The starting design was an antibody Fv, a pair of heavy and light variable domains, set against the pyrimidine/purine nucleoside phosphorylase of Halothiobacillus. All structures and binding effects described here were computed, and none was measured. Residues are numbered sequentially along each chain.

Target: MAITHNSYFDGAVQSLAFDFGNAGATVGVLAPGDHVFNLKARETMTVVAGKMFVTINDMAEFPAAAGTTFDAPEGCTLRMRCDVDTAYLCEFH

Starting design: VH: QVQLQQPGAELVKPGASVKLSCKASGYIYRLSSMHWVKQRPGRGLEWIGRINLYTGKTKYNEKFKSKATLTVDKPSSTAYMQLSSLTSEDSAVYYCARRDYTYLGQSEYWGQGTTLTVSS VL: QAVVTQESALTTSPGETVTLTCRSSTGAVTIRTQTNWVQEKPDHLFTGLIGGTDDRFPGVPARFSGSLIGDKAALTITGAQTEDEAIYFCALNINDQNVFGGGTKLTVL

The two are predicted to dock like this:
């Protein structure tokens, strides 16, 4: 399968999807801004470079610097706010 | 409510350039973009490109890279598209369309279009 | 050079459910393609309906919904009304380009 390029929010998020684990993965970059995704499946997110501030549904926002890994449950609203370009690895389940 | 103001018509001569405006109302978010779209009778819609209203970052349709230049004047919240070296093929209605991506979701608003006539 | 294909015309009646489709020449339309739908009414009146495949924009009537059906994006009007007579365009995000379909003229009789 070819590596797939995806772009979201008029180019504010750019990602490459690839075969990984059970259901695939992406590596991507968030430009500064508020990025809201409505998840269809559970995801494991690892911040690779930069820093984001994460809100899952209506829970309290928490910081995620480089090296942080967190899970986002199936069906949630995931908000990732960043003030600098922030790179990530996302694994789908 | 976001509203977009475009001039109704422009008449220009072949070989000239024209700068079309689109004045936006409302708050400008980090992820607010202005898209430009060309419509000719019976030919549907062609995407020309977009500009982020906050950062000024642009993306162009390859077909229009040498024809169109997108800019924004942030103090006036006005986006511009300059079309160069005009020919009769540039006669069309040109729309601006604003897309916002915020914590509350996404939205899209269209201008009423500017009719550009390129005529001797 | 992606080509986006829509039905050229569809006819429905008030109260019926009608589905418009949007297909890409480059492959299946997926949730990552992020389909937008826009309505054109007479005098060049454009109204955005759906973004991100299934997100209805604020103020858009609930009878409009977006989805994926097989390899295509779809716009469904549940309980069509006479004022829904219009031309409907989809736009796909393919390689960070917005690619419009040819438009579907919906007639409501």
């Amino acid at each position: 399968m070819a590596i797939t390029h995806n772009s979201y929010f008029d180019g504010a998020v750019q990602s490459l999807a690839f075969d990984f684990g059970n259901a695939g993965a992406t590596v991507g970059v968030l430009a500064p801004g508020d990025h809201v995704f409505n998840l269809k499946a559970r995801e494991t997110m690892t911040v690779v470079a930069g820093k984001m501030f994460v809100t899952i549904n209506d829970m309290a926002e928490f910081p995620a610097a480089a090296g942080t890994t967190f899970d986002a449950p199936e069906g949630c609203t995931l908000r990732m706010r960043c003030d600098v370009d922030t790179a990530y690895l996302c694994e789908f389940h | 409510q976001v509203q977009l103001q475009q001039p109704g018509a422009e008449l220009v001569k072949p070989g000239a350039s024209v700068k079309l405006s689109c004045k936006a109302s409302g708050y400008i978010y980090r992820l607010s973009s202005m898209h430009w779209v060309k419509q000719r009778p019976g030919r549907g819609l062609e995407w020309i490109g977009r500009i982020n209203l906050y950062t000024g970052k642009t993306k162009y349709n390859e077909k229009f890279k040498s024809k169109a230049t997108l800019t924004v004047d942030k103090p006036s919240s006005t986006a511009y598209m300059q079309l160069s070296s005009l020919t009769s093929e540039d006669s069309a209605v040109y729309y601006c369309a604003r897309r916002d991506y915020t914590y509350l979701g996404q939205s899209e608003y269209w201008g009423q279009g500017t009719t550009l006539t390129v005529s001797s | 050079q992606a080509v986006v294909t829509q039905e050229s015309a569809l006819t429905t009646s008030p109260g019926e459910t009608v589905t418009l489709t949007c297909r890409s020449s480059t492959g299946a339309v997926t949730i990552r393609t992020q389909t937008n739908w826009v309505q054109e009414k007479p005098d060049h009146l454009f109204t955005g309906l759906i973004g991100g495949t299934d997100d209805r924009f604020p103020g858009v009537p609930a009878r409009f919904s977006g989805s994926l059906i097989g390899d295509k994006a779809a716009l469904t009007i549940t309980g069509a009304q006479t004022e829904d007579e219009a031309i409907y365009f989809c736009a796909l995000n393919i390689n960070d380009q917005n690619v419009f379909g040819g438009g579907t003229k919906l007639t409501v009789l």

Heavy S33, H35, R50, R99 and Y101 gathered around D10, an aspartate in a target loop. To one side, heavy R30 reached the target's D83 and heavy Y103 lay against its R79. Light R32, Q34, N93 and D96 followed the target strand from N6 to Y8, while light D54 paired with target K40. Each new design was made from the best one so far, called the parent, and compared with it.

## Design 1

The replacements were heavy R30Y, light D54G and light D55N. Heavy R30 had rested on target P32 and G33, hydrogen-bonded to the C82 backbone and formed a salt bridge with D83. Light D54 had paired with target K40, and light D55 had grazed N38. Once these changes were made, the predicted grip was far looser than the parent's. No reliable pose emerged. Losing charge pairs on both chains was a plausible cause, though no single replacement could be blamed.

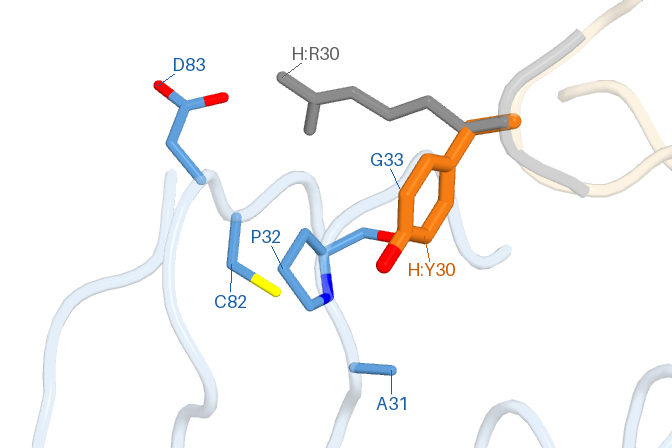
Heavy R30Y is overlaid on the parent's pose near target P32, G33 and D83, with the old side chain gray, the new one orange and target residues blue. The close-ups each come from a single predicted structure, whose polar contacts are dashed; only those that persist from model to model count as bonds in the text.

## Design 2

The binder was altered by heavy R30E, at the partner of target D83, and light D96T, at a residue hydrogen-bonded to target S7. Its computed grip was greatly loosened, and it could not be placed with confidence. Glutamate would probably repel D83, although the shorter light-chain threonine may also have cost the S7 bond.

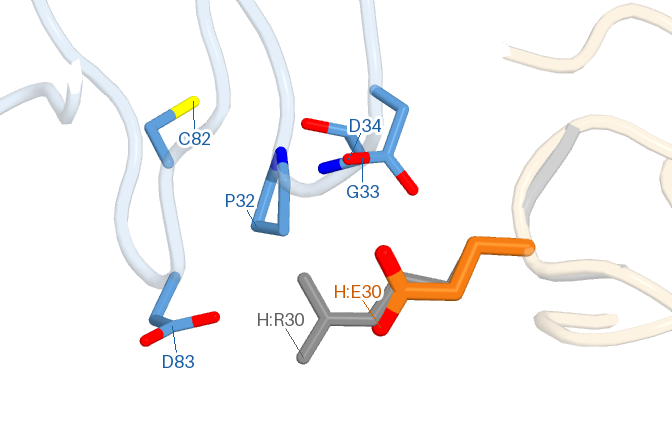
Heavy R30E is overlaid on the parent's pose beside target C82 and D83.

## Design 3

Light R32H changed an arginine in the first light-chain loop that lay against target N6, Y8 and F92. With this replacement, the binder was predicted to bind better, and it became the parent. Histidine gave up F92 but kept N6 and hydrogen-bonded to Y8. Its compact ring may have offered a better-placed polar group than the long, flexible arginine.

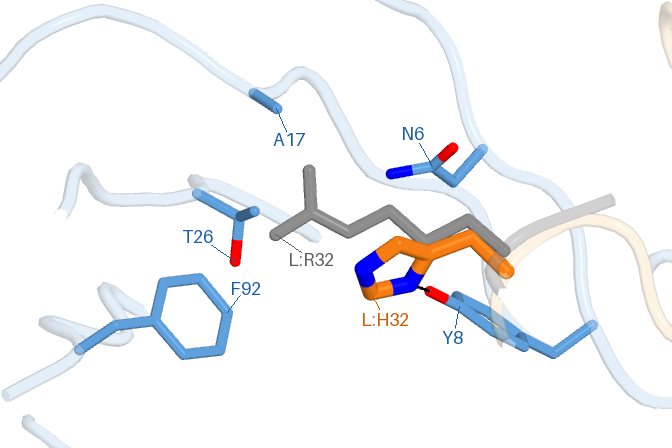
Light R32H is shown with target N6, Y8 and F92.

## Design 4

Heavy L31I reshaped a leucine that touched target A12 and G33. It left predicted binding essentially unchanged, so the parent stayed. Isoleucine touched the same residues, as might be expected of a similarly sized hydrocarbon. Elsewhere, heavy S33 gained a hydrogen bond to target D10 and light I31 settled against K40, without evident benefit.

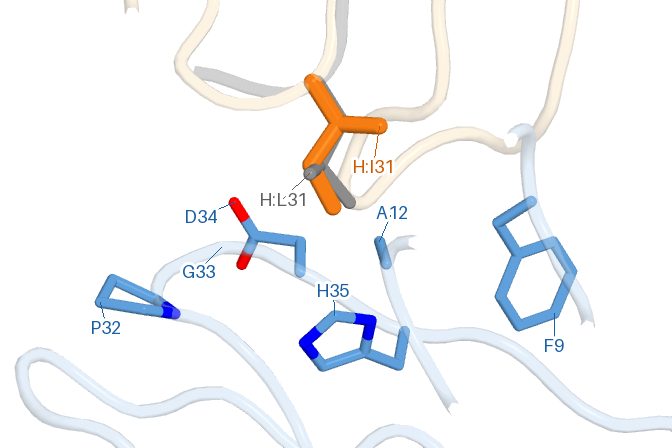
Heavy L31I is shown with target A12 and G33.

## Design 5

Heavy S33M lengthened a serine beside target D10. Heavy Y103F removed the hydroxyl from a tyrosine that lay on target D34 and bonded to R79 through its backbone. The pair was expected to weaken the complex severely, and no dependable pose was found. Methionine may have crowded the polar surroundings of D10, but this design alone could not separate the two changes.

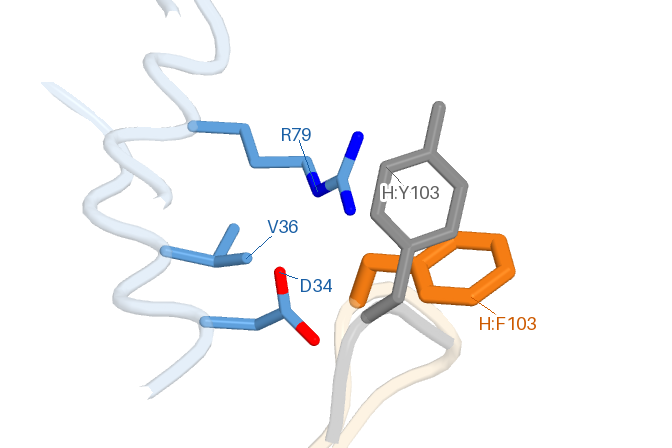
Heavy Y103F is shown with target D34, V36 and R79.

## Design 6

Heavy R99E reversed the charge of the residue that formed a salt bridge with target D10. The model suggested far lower affinity than before and gave no trustworthy pose. As the only change, it was a clear lesson: a carboxylate here probably both removed D10's positive partner and repelled it.

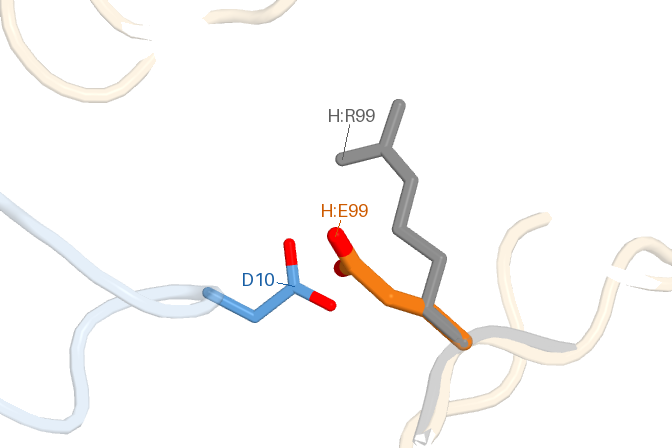
Heavy R99E is overlaid on the parent's pose next to target D10.

## Design 7

Heavy Y103F was now tried alone, at the tyrosine touching target D34 and R79. Once it was made, the modelled grip was about as tight as the parent's, and the parent was kept. Phenylalanine lay against R79 instead of D34 and preserved the backbone hydrogen bond. The hydroxyl therefore seemed dispensable, which pointed to heavy S33M as the trouble in design 5.

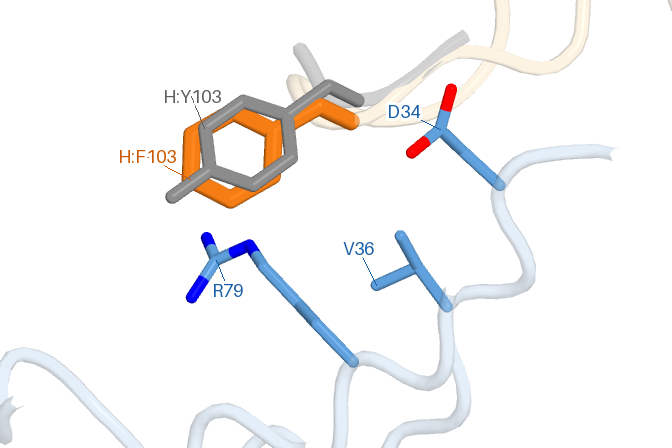
Heavy Y103F is shown between target D34 and R79.

## Design 8

The binder was altered by light N93T, where asparagine had hydrogen-bonded to the backbone of target S7. Its predicted grip stayed much as it was, and the change was not kept. Threonine only brushed S7, suggesting that this bond contributed little, perhaps because light D96 also held that residue.

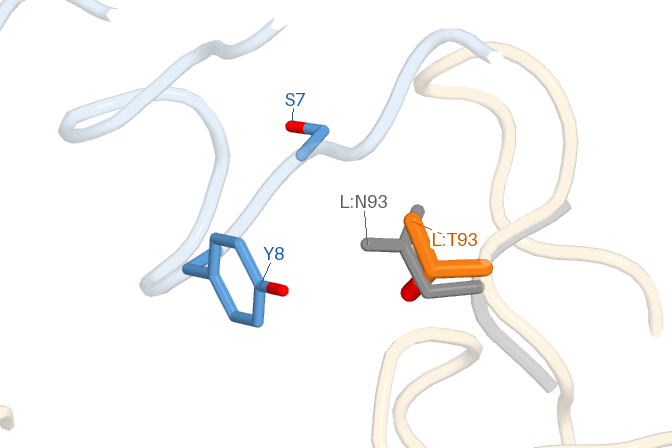
Light N93T is shown with target S7 and Y8.

## Design 9

Heavy Y101K replaced a ring in the third heavy-chain loop that rested on target F9 and D10. With lysine there, the binder was predicted to bind far worse, and its placement became uncertain. A positive charge near D10 might look attractive, but it apparently could not substitute for tyrosine's broad surface against the loop.

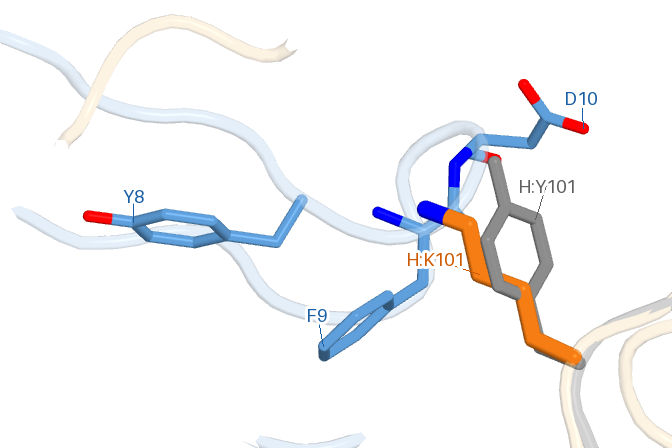
Heavy Y101K is overlaid on the parent's pose by target F9 and D10.

## Design 10

Heavy R30Q, R50W and Y103T came together. R30 had engaged target P32, G33, C82 and D83, R50 had bonded to the D10 backbone, and Y103 had met D34 and R79. The combination sharply weakened predicted binding. The new side chains still touched the target, but the D83 salt bridge and the hydrogen bonds at all three positions were gone, and light D96 packed less against S7. New bonds from heavy S33 and Y101 to D10 apparently could not make up for these losses.

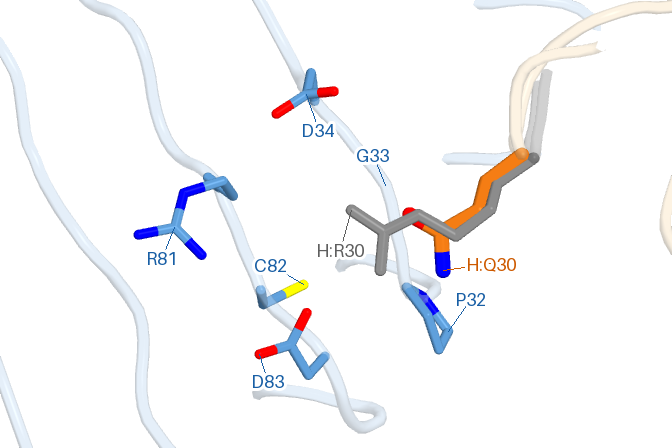
Heavy R30Q is shown with target P32, G33, C82 and D83.

## Design 11

The replacements were heavy L31N, beside target A12 and G33; light Q34E, at a residue touching Y8 and bonded to the S7 backbone; and light N98T, which had no lasting contact. They were expected to leave the complex about as stable as before, and none was retained at this step. Heavy N31 and light E34 each hydrogen-bonded to the backbone of target F9, while light T98 stayed out of contact. The new bonds may simply have offset the contacts they displaced.

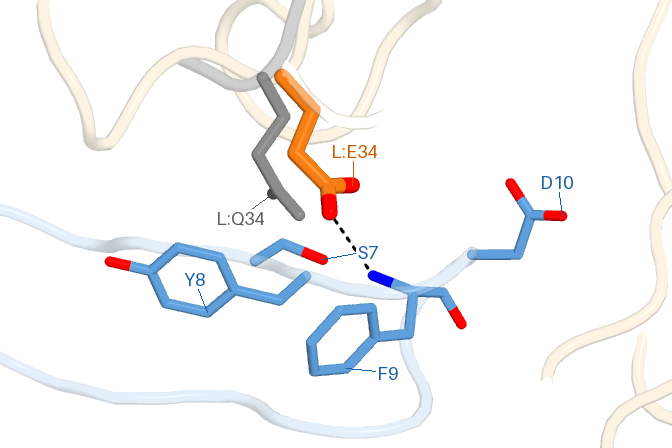
Light Q34E is shown with target S7, Y8 and F9.

## Design 12

Heavy L31N, again at the leucine by target A12 and G33, was combined with light I31Y, where isoleucine had only skimmed K40. The model suggested higher affinity than before, and this became the parent. Heavy N31 bonded to the F9 backbone and light Y31 lay against K40, although heavy R30 drew away from P32 and G33. An aromatic ring suits lysine's long hydrocarbon stem and may have helped, but neither replacement was tested alone.

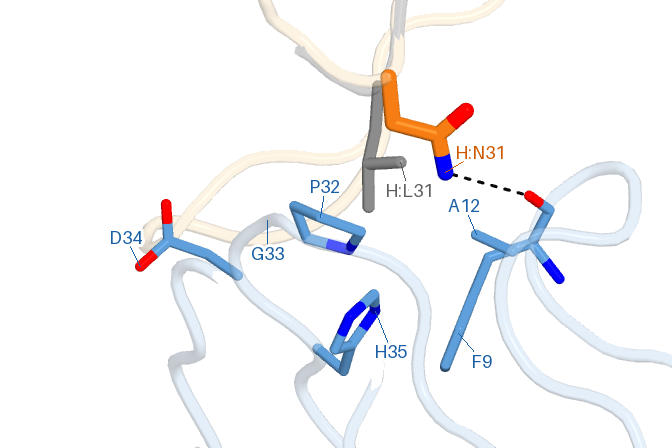
Heavy L31N is shown with target F9, A12 and G33.

## Design 13

Heavy R50K changed the arginine bonded to the target's D10 backbone, heavy T102E a threonine grazing D34 and V36, and heavy Y103F the tyrosine at D34 and R79. Once these were made, the predicted grip was far looser. K50 kept the backbone bond and added a salt bridge to D10, but F103 lost its bond to R79 and heavy N31 its bond to F9. An acid near target D34 may have been unfavorable, though the contacts did not fully explain so large a drop.

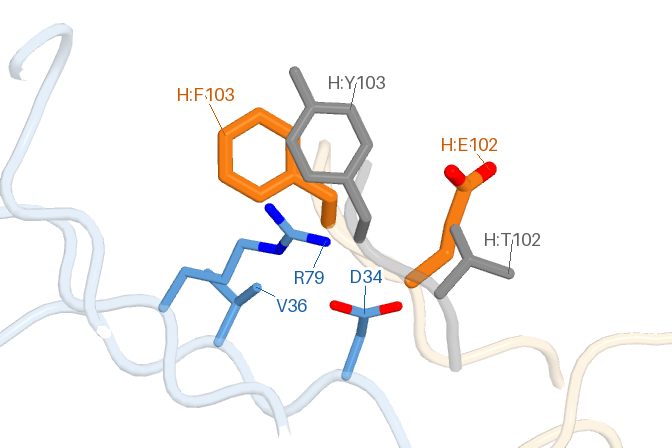
Heavy Y103F and T102E are shown with target D34, V36 and R79.

## Design 14

The binder was altered by heavy S33G and light Y31P, at residues resting on target D10 and K40 respectively. Its computed grip was greatly loosened. Glycine scarcely reached D10 and proline left K40, while heavy R30 regained its bond to the C82 backbone. Besides removing contact surface, glycine can make a loop more flexible and proline can constrain it, so either might have disturbed the fit.

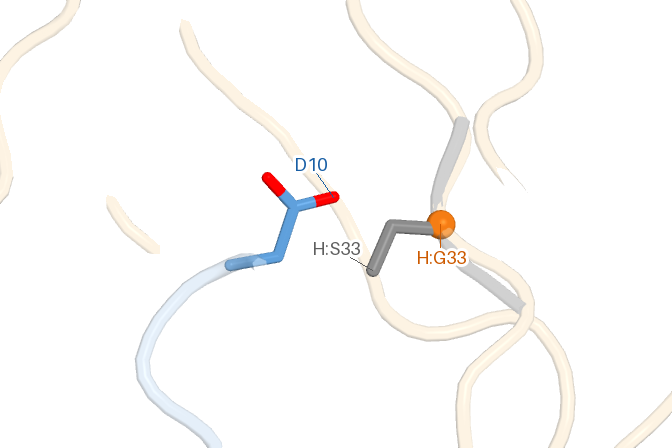
Heavy S33G is shown next to target D10.

## Design 15

Heavy S33D and R99N changed a neighbor of target D10 and its salt-bridge partner, while heavy Y103N changed the residue at D34 and R79. With all three made, the binder was predicted to bind far worse, with no credible pose. Adding an acid beside D10 while removing a positive charge probably made that site inhospitable, in keeping with design 6.

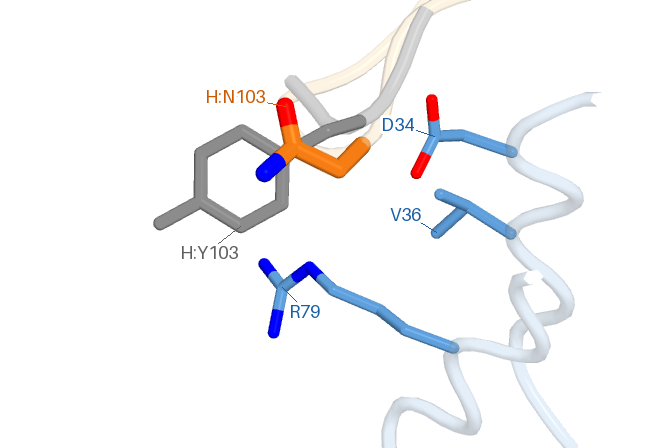
Heavy Y103N is overlaid on the parent's pose near target D34 and R79.

## Design 16

Heavy Y103K, at target D34 and R79, was joined by light Q34E, which sat against Y8, and light D55Q, which had no stable contact. The set strengthened predicted binding and became the parent. K103 kept the D34 contact and the backbone bond to R79, E34 added a bond to the F9 backbone, and Q55 reached target N38 with a hydrogen bond. Lysine's charge may have suited acidic D34, and glutamine's extra length may have closed a gap, but the credit belonged to the set.

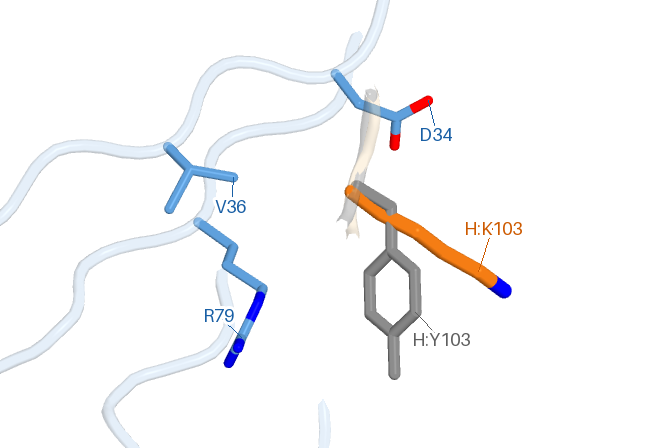
Heavy Y103K is shown with target D34, V36 and R79.

## Design 17

Heavy R50Q replaced the arginine holding the target's D10 backbone, and light E34W the glutamate touching Y8 and bonded to F9. These were expected to weaken the complex greatly, and no convincing pose remained. Glutamine took positive charge away from D10, while tryptophan was perhaps too bulky for a position so near the target backbone.

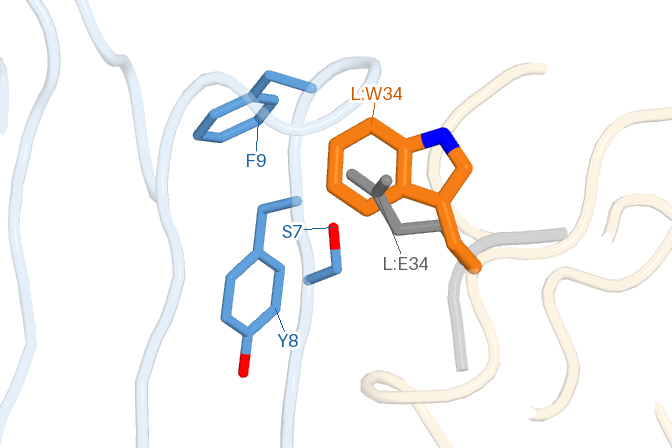
Light E34W is overlaid on the parent's pose by target S7, Y8 and F9.

## Design 18

Heavy R99H changed the salt-bridge partner of target D10. Light Y31L and D54E changed the residues that respectively lay against and paired with target K40. The model suggested lower affinity than before. H99 made only a hydrogen bond to D10, L31 lost K40, and light Q55 let go of N38, although E54 kept its salt bridge and heavy Y101 gained a bond to D10. The missing charge at heavy 99 and missing ring at light 31 were both plausible causes.

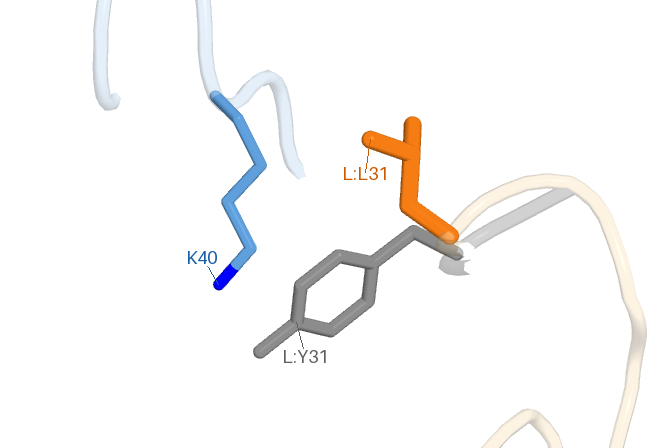
Light Y31L is shown beside target K40.

## The resulting design

Design 16 was the best overall, with a confidently modelled interface and far better predicted binding than the start. It carried heavy L31N and Y103K, and light I31Y, R32H, Q34E and D55Q.

Final design: VH: QVQLQQPGAELVKPGASVKLSCKASGYIYRNSSMHWVKQRPGRGLEWIGRINLYTGKTKYNEKFKSKATLTVDKPSSTAYMQLSSLTSEDSAVYYCARRDYTKLGQSEYWGQGTTLTVSS VL: QAVVTQESALTTSPGETVTLTCRSSTGAVTYHTETNWVQEKPDHLFTGLIGGTDQRFPGVPARFSGSLIGDKAALTITGAQTEDEAIYFCALNINDQNVFGGGTKLTVL

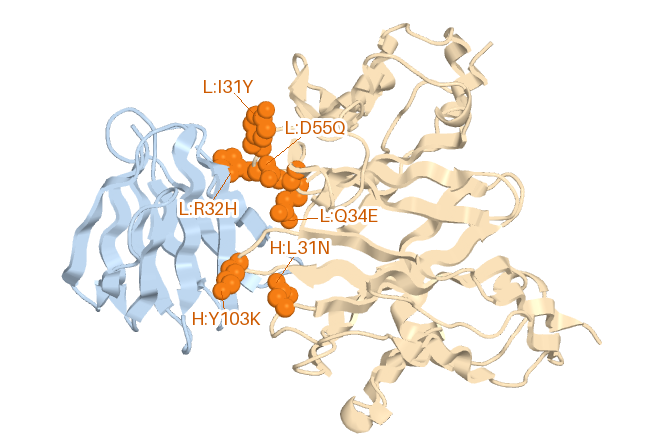
The final complex is shown with the target pale blue, the binder pale orange and the side chains that differ from the start as orange spheres.

The predictions favored a polar, positively charged cradle for target D10: arginine at heavy 99 and 50, histidine at heavy 35, a small serine at heavy 33 and the tyrosine ring at heavy 101. The evidence was cleanest for R99 and Y101, which were each replaced alone. Salt bridges from heavy R30 to target D83 and from an acid at light 54 to K40 also appeared worth keeping.

Around that core, the predictions favored histidine at light 32 for target Y8 and, as parts of combinations, tyrosine at light 31 against K40, glutamine at light 55 for N38, and heavy N31 and light E34 for the F9 backbone. Heavy 103 accepted an aromatic ring or lysine, in designs that preserved its backbone bond to R79, and light 93 tolerated threonine. The changes to avoid were acids facing target D10 or D83, extra bulk at heavy 33, and loss of the ring against F9 and D10.